The target was the bacterial CRISPR-associated endoribonuclease Cas2.

Target sequence: MHVVIAFDVSDNRARYRVVRVLKGYARRVQKSVFEAVDLDRASYLRMRSLVEVHIDPSTDSVRYYRLCGSCVERVEHYGVGPGVLDGPEICEVV

Starting minibinder sequence: DIDELLRLQREIQDVRQELYKYLDESEADEIDKEFIALVYELADILEAIVEVEESGGEDSEEKKKKIRKDVERAKRKFERLKAYVERLIKEKRQ

Computed backbone of the complex, before any changes:
Amino acid sequence: MHVVIAFDVSDNRARYRVVRVLKGYARRVQKSVFEAVDLDRASYLRMRSLVEVHIDPSTDSVRYYRLCGSCVERVEHYGVGPGVLDGPEICEVV
Amino acid sequence: DIDELLRLQREIQDVRQELYKYLDESEADEIDKEFIALVYELADILEAIVEVEESGGEDSEEKKKKIRKDVERAKRKFERLKAYVERLIKEKRQ
């Protein structure tokens, strides 16, 4: 499954821990937005458990957007993102 | 038993939220380490259960026996932590 994870965590320490968890499952695409590609159900449920243990539900929130294949194709990107690390190989080939 | 584990994780969070009403952040941090570790254990068990279910039930009875053992151990850890929290709350109310 493709999952977009967006979070709003007020405490700095809790936010750091949420980021650490999400980096094990997903690619950070914005400060508070991660994308997991080809995530299986076991990993998805584990990821949620580990994220949510660090969440204070009275002040914080997390949203999980599970996208079908056709919805994935409709995701559009403008600006800098994780693709900033693209290799220069194309630029070196005439 | 996926539903049982999800209910247990929710109950852990409920106990933690009750604890926070009586303890400040520094007092809660030590106890939270135990609850966080317990949720990580439950997340690993949950992952194992989903993997067994998705293999079509062809896994050995040894994996299922290990899962049952791990669940019972986690439940006992939770009961000990819950009892400890109840004692701390009682002491704070005095």
């Amino acid at each position: 499954m493709h999952v977009v994870i967006a979070f709003d965590v007020s405490d700095n320490r809790a936010r750091y821990r949420v980021v650490r968890v999400l980096k094990g499952y997903a690619r950070r695409v914005q400060k508070s937005v991660f994308e997991a590609v080809d995530l299986d159900r076991a990993s998805y449920l584990r990821m949620r458990s580990l994220v949510e243990v660090h969440i204070d539900p009275s002040t914080d929130s997390v949203r999980y957007y599970r996208l079908c294949g056709s919805c994935v194709e409709r995701v559009e990107h403008y600006g800098v993102g994780p693709g900033v690390l693209d290799g220069p190989e194309i630029c070196e080939v005439v | 038993d996926i539903d049982e584990l999800l209910r247990l994780q929710r109950e852990i969070q409920d106990v933690r939220q009750e604890l926070y009403k009586y303890l400040d952040e520094s007092e809660a941090d030590e106890i939270d380490k135990e609850f966080i570790a317990l949720v990580y254990e439950l997340a690993d068990i949950l992952e194992a259960i989903v993997e067994v279910e998705e293999s079509g039930g062809e896994d050995s009875e040894e994996k299922k026996k290990k899962i049952r053992k791990d669940v019972e151990r986690a439940k006992r850890k939770f009961e000990r932590l819950k009892a400890y929290v109840e004692r701390l709350i009682k002491e704070k109310r005095q």

All structures and binding outcomes described here were predicted by computation, and none was measured in an assay.

## Mutant 1: D44W

The replacement D44W removed an aspartate in binder helix 2 that formed a salt bridge with target R46. The sequence containing it was predicted to bind far more loosely than the starting design. No reliable bound arrangement emerged. Tryptophan is bulky and uncharged, so it probably made a poor partner for the arginine.

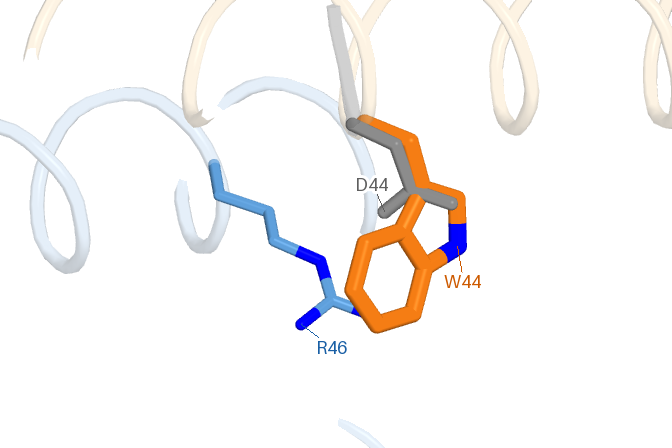
D44W beside target R46, with the old side chain in gray, the new one in orange and the target in blue. Only one of the repeated predictions is pictured each time, with dashes for its possible hydrogen bonds; the text goes by what most predictions agree on, which may be fewer bonds.

## Mutant 2: Y40N

Y40, in binder helix 2, lay against target L50 and hydrogen-bonded to target H54. In predicted binding, the Y40N variant was severely impaired, and it could not be placed on the target with confidence. Asparagine can form hydrogen bonds, but it probably lacked the reach and nonpolar surface to serve both residues.

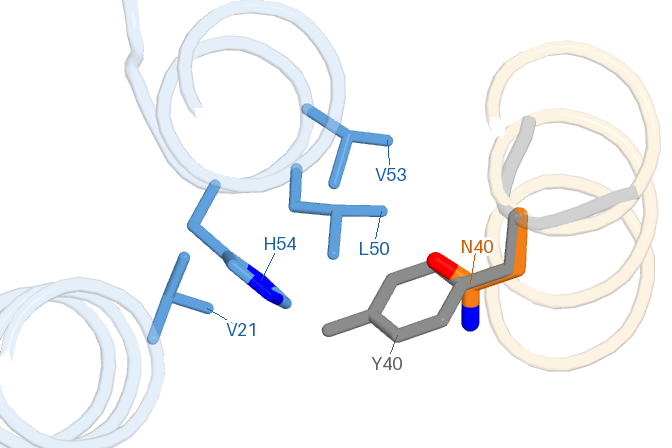
Y40N laid onto the earlier design's pose, with target V21, L50, V53 and H54.

## Mutant 3: Q9A

Q9, in binder helix 1, formed a hydrogen bond with target S49. The Q9A mutant was expected to bind much less avidly than the starting design. Its position on the target was uncertain. A methyl group cannot pair with the serine hydroxyl, which suggested that a longer, polar side chain helped to seat this helix.

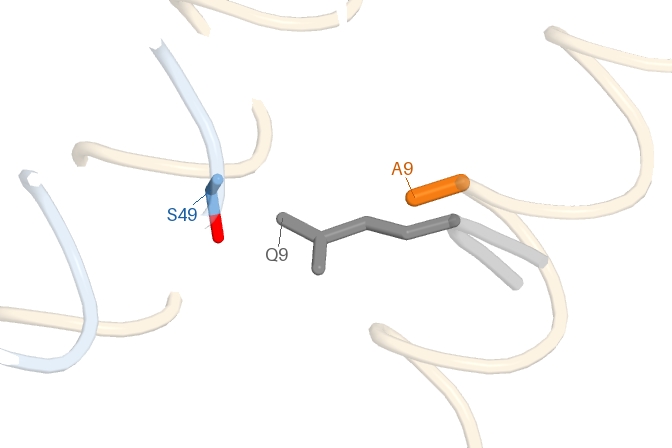
Q9A with target S49.

## Mutant 4: E47L

E47, in binder helix 2, rested against target A42 and R46 and formed a salt bridge with the arginine. After E47L, the modelled binder held on to the target far more loosely than the starting design. No dependable pose was found, leaving it unclear whether the lost charge or the branched shape of leucine was responsible.

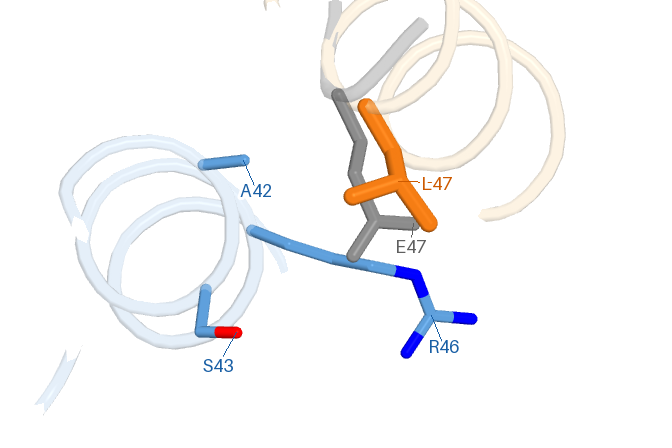
E47L with target A42, S43 and R46.

## Mutant 5: I36Q, L46H, E47V and E51V

All four replacements lay in binder helix 2. I36 had contacted target V53 and H54, L46 had contacted target L45, E47 had engaged target A42 and R46, and E51 had grazed target A42. Relative to the starting design, predicted binding was about unchanged, and the mutant was not kept.

The binder shifted on the target. Its H46 lay against and hydrogen-bonded to target S49, and its V47 met target L45 and R46, while Q36 and V51 made no lasting contact. Binder Q9, Q13 and R16 lost their hydrogen bonds. Q9 now touched target V53, binder Y20 met target R13, and binder R16 approached the like-charged target R17. Gains and losses apparently balanced, even without the salt bridge from binder position 47.

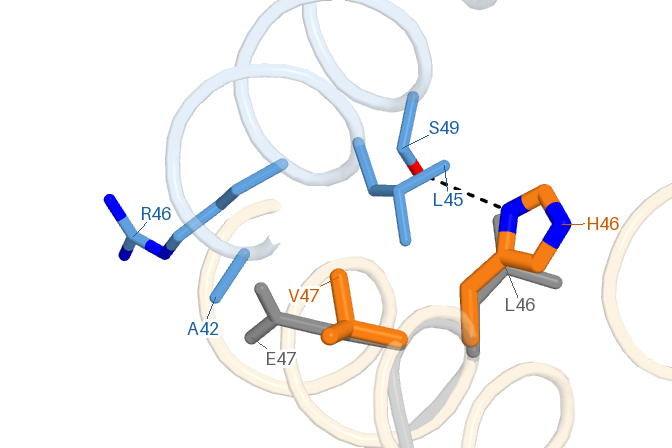
E47V and L46H, with the old binder laid onto the new pose, beside target A42, L45, R46 and S49.

## Mutant 6: A43W

A43, in binder helix 2, sat against target R46. The sequence containing A43W was computed to bind much more loosely than the starting design, which remained the best design so far. No convincing complex formed in the model. Alanine lets two helices approach closely, and the large indole ring probably had no room between them.

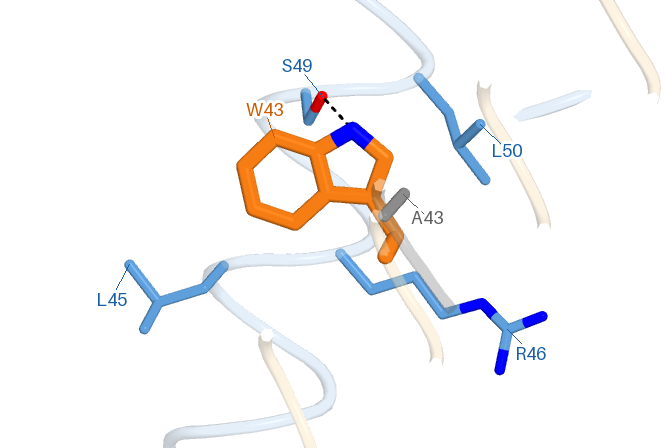
A43W with target L45, R46, S49 and L50.

## Mutant 7: I36V

I36, in binder helix 2, lay against target V53 and H54. Predicted binding improved in the I36V variant, which became the best design so far. Valine, one carbon smaller, kept the nonpolar contact with V53 but no longer reached H54. The shorter side chain may have fitted more comfortably, although the contacts alone did not explain the gain.

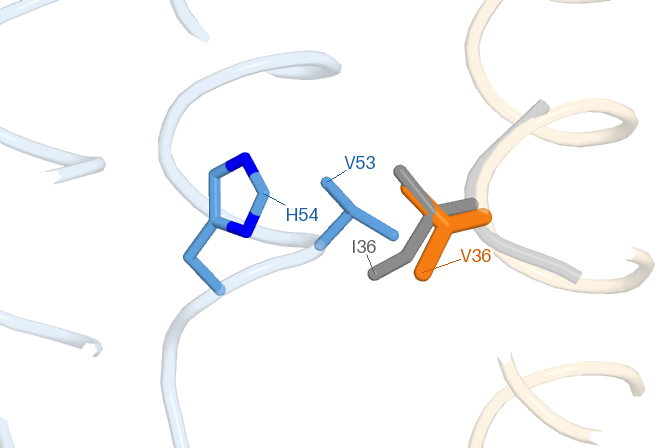
I36V with target V53 and H54.

## Mutant 8: E47W

This replacement put tryptophan in place of binder E47, which contacted target A42 and paired with target R46. The E47W mutant was expected to bind far less avidly than the best design so far. W47 still lay against both residues but formed no salt bridge. Since mutant 5 had tolerated losing that bridge, the size or shape of the indole may have mattered as well.

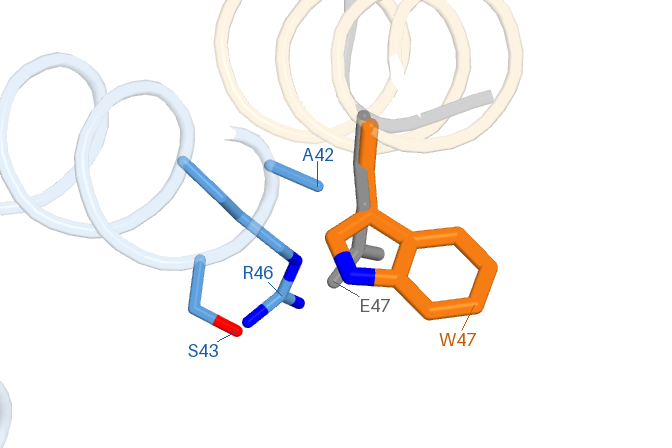
E47W with target A42, S43 and R46.

## Mutant 9: I2V, Q17E, V39I and L46K

In binder helix 1, I2 and Q17 only brushed target R41 and P57, respectively. In helix 2, V39 contacted target V53 and L46 contacted target L45. After all four replacements, the binder was predicted to hold on much more loosely than the best design so far. It had no well-defined pose. A lysine facing the nonpolar L45, or extra bulk against V53, could have been responsible, but no replacement was tested alone.

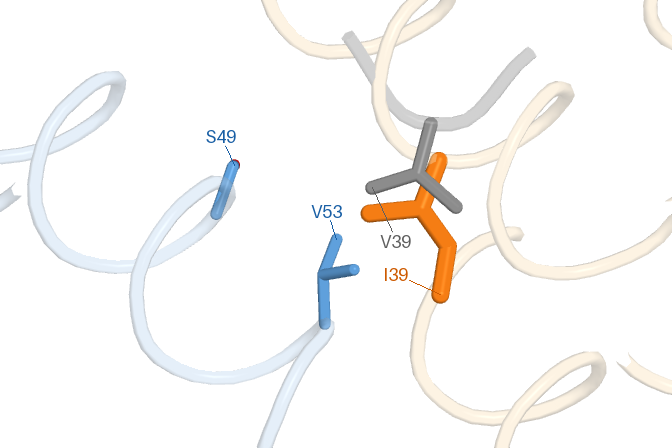
V39I with target S49 and V53.

## Mutant 10: E53R

E53R reversed the charge of a residue in binder helix 2 that made marginal contact with target R41. Relative to the best design so far, computed binding deteriorated. The new arginine found no steady partner, and binder L46 lost its contact with target L45. Repulsion from R41 may have loosened this end of the interface.

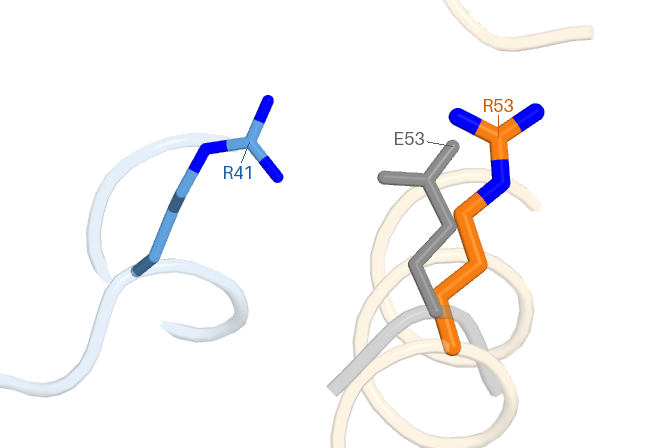
E53R with target R41.

## Mutant 11: E47Y

Here tyrosine replaced binder E47, the residue that lay against target A42 and formed a salt bridge with target R46. The sequence containing E47Y was predicted to bind more tightly and became the best design so far, carrying I36V with it.

Y47 covered target A42, S43 and R46, and binder R16 gained a nonpolar contact with target V53. The broader contact apparently outweighed the lost salt bridge. A single flat ring with a polar tip may have suited this partly polar patch better than leucine or the larger tryptophan.

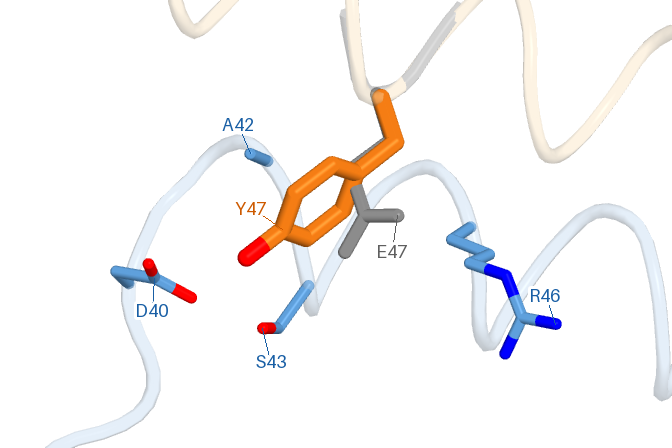
E47Y with target D40, A42, S43 and R46.

## Mutant 12: I2V, Q9E, I49M and E51V

In binder helix 1, I2 grazed target R41 and Q9 hydrogen-bonded to target S49. In helix 2, I49 had no persistent target contact and E51 grazed target A42. Predicted binding was improved in this variant, and all four replacements were carried forward.

The contacts changed little. E9 kept the hydrogen bond to target S49, V2 brushed target R41 and L45, V51 stayed marginal, and M49 remained uninvolved. Glutamate is a good acceptor for a serine hydroxyl, but the gain could not be assigned to any one replacement.

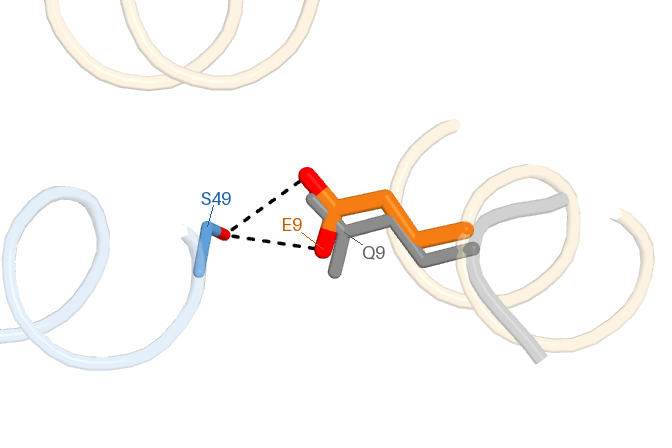
Q9E with target S49.

## Mutant 13: Y40M

In the best design so far, binder Y40 contacted target L50, V53 and H54 and hydrogen-bonded to the histidine. The Y40M mutant was expected to bind much less avidly. Methionine retained only the contact with L50. Together with Y40N, this suggested that neither a small polar group nor a flexible nonpolar chain could stand in for the ring and hydroxyl of tyrosine.

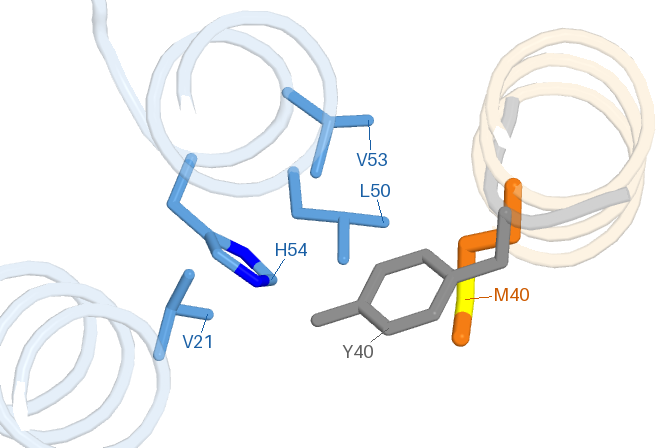
Y40M with target V21, L50, V53 and H54.

## Mutant 14: L46F

Binder L46, in helix 2, lay against target L45. After L46F, the modelled binder held on far more loosely than the best design so far. No trustworthy pose was obtained. Phenylalanine is also nonpolar, so its larger, rigid ring was the likelier problem. The smaller histidine ring had been tolerated here, but only with other replacements and a shifted pose.

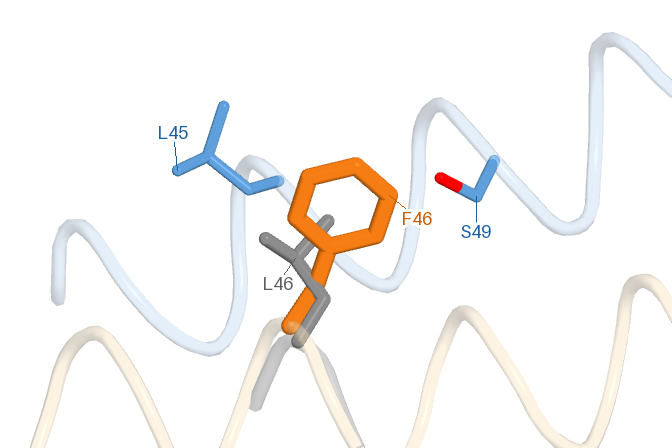
L46F with target L45 and S49.

## Mutant 15: D44E

D44E lengthened the binder side chain that formed a salt bridge with target R46. Predicted binding remained about level with the best design so far, and the replacement was not kept. E44 preserved the bridge. Taken with D44W, this suggested that negative charge mattered more here than exact length.

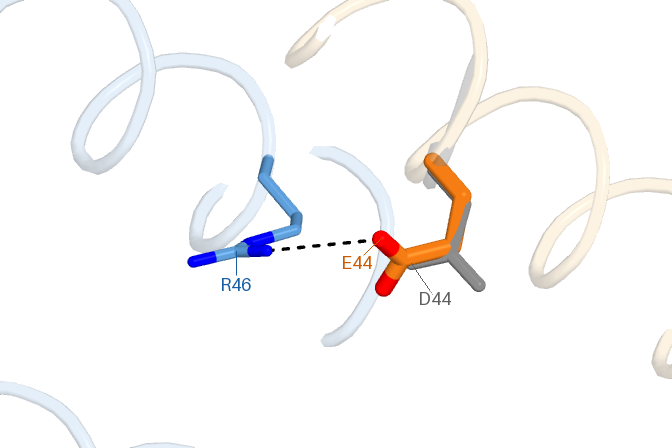
D44E with target R46.

## Mutant 16: Q17M

Q17, in binder helix 1, made only slight contact with P57 in a target loop. The sequence containing Q17M was predicted to bind about as tightly as the best design so far and was not retained. Methionine made the same glancing contact, so this position probably lay too far out for its polarity to matter much.

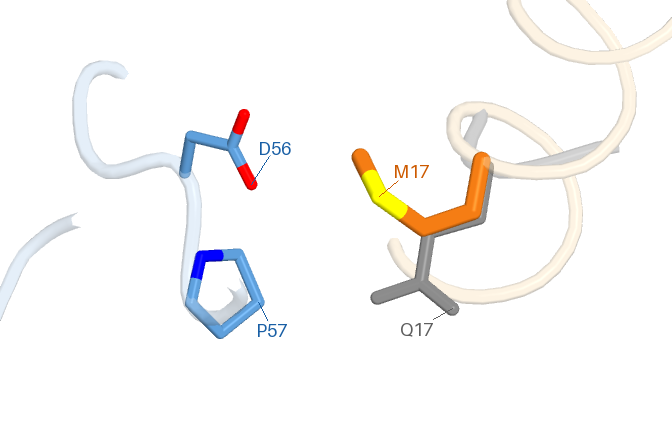
Q17M with target D56 and P57.

## Final design

The best design overall was mutant 12, which differed from the start by I2V, Q9E, I36V, E47Y, I49M and E51V. It was predicted to bind far better than the starting design, and its interface was modelled with confidence.

Final sequence: DVDELLRLEREIQDVRQELYKYLDESEADEIDKEFVALVYELADILYAMVVVEESGGEDSEEKKKKIRKDVERAKRKFERLKAYVERLIKEKRQ

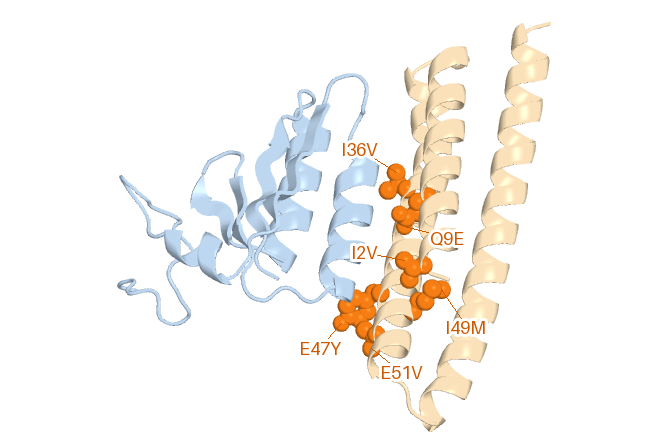
The final complex, with the target in pale blue, the binder in pale orange and the side chains that differ from the start as orange spheres.

## What the predictions favored

The predictions favored binder helix 2 lying along the target helix that runs from R41 to H54. Tyrosine was preferred at two binder positions: Y40 covered target L50, V53 and H54 and hydrogen-bonded to H54, while Y47 covered target A42, S43 and R46. An acid at binder position 44, either aspartate or glutamate, paired with target R46.

Compact nonpolar side chains completed this face. Binder V36 and V39 met target V53, A43 met target L50, L46 met target L45, and V50 met target R41 and A42. From helix 1, glutamine or glutamate at position 9 hydrogen-bonded to target S49, and R16 engaged the backbone of target V53.

The predictions disfavored tryptophan at binder positions 43, 44 and 47, phenylalanine at 46, leucine at 47, alanine at 9, asparagine or methionine at 40, and arginine at 53, near target R41.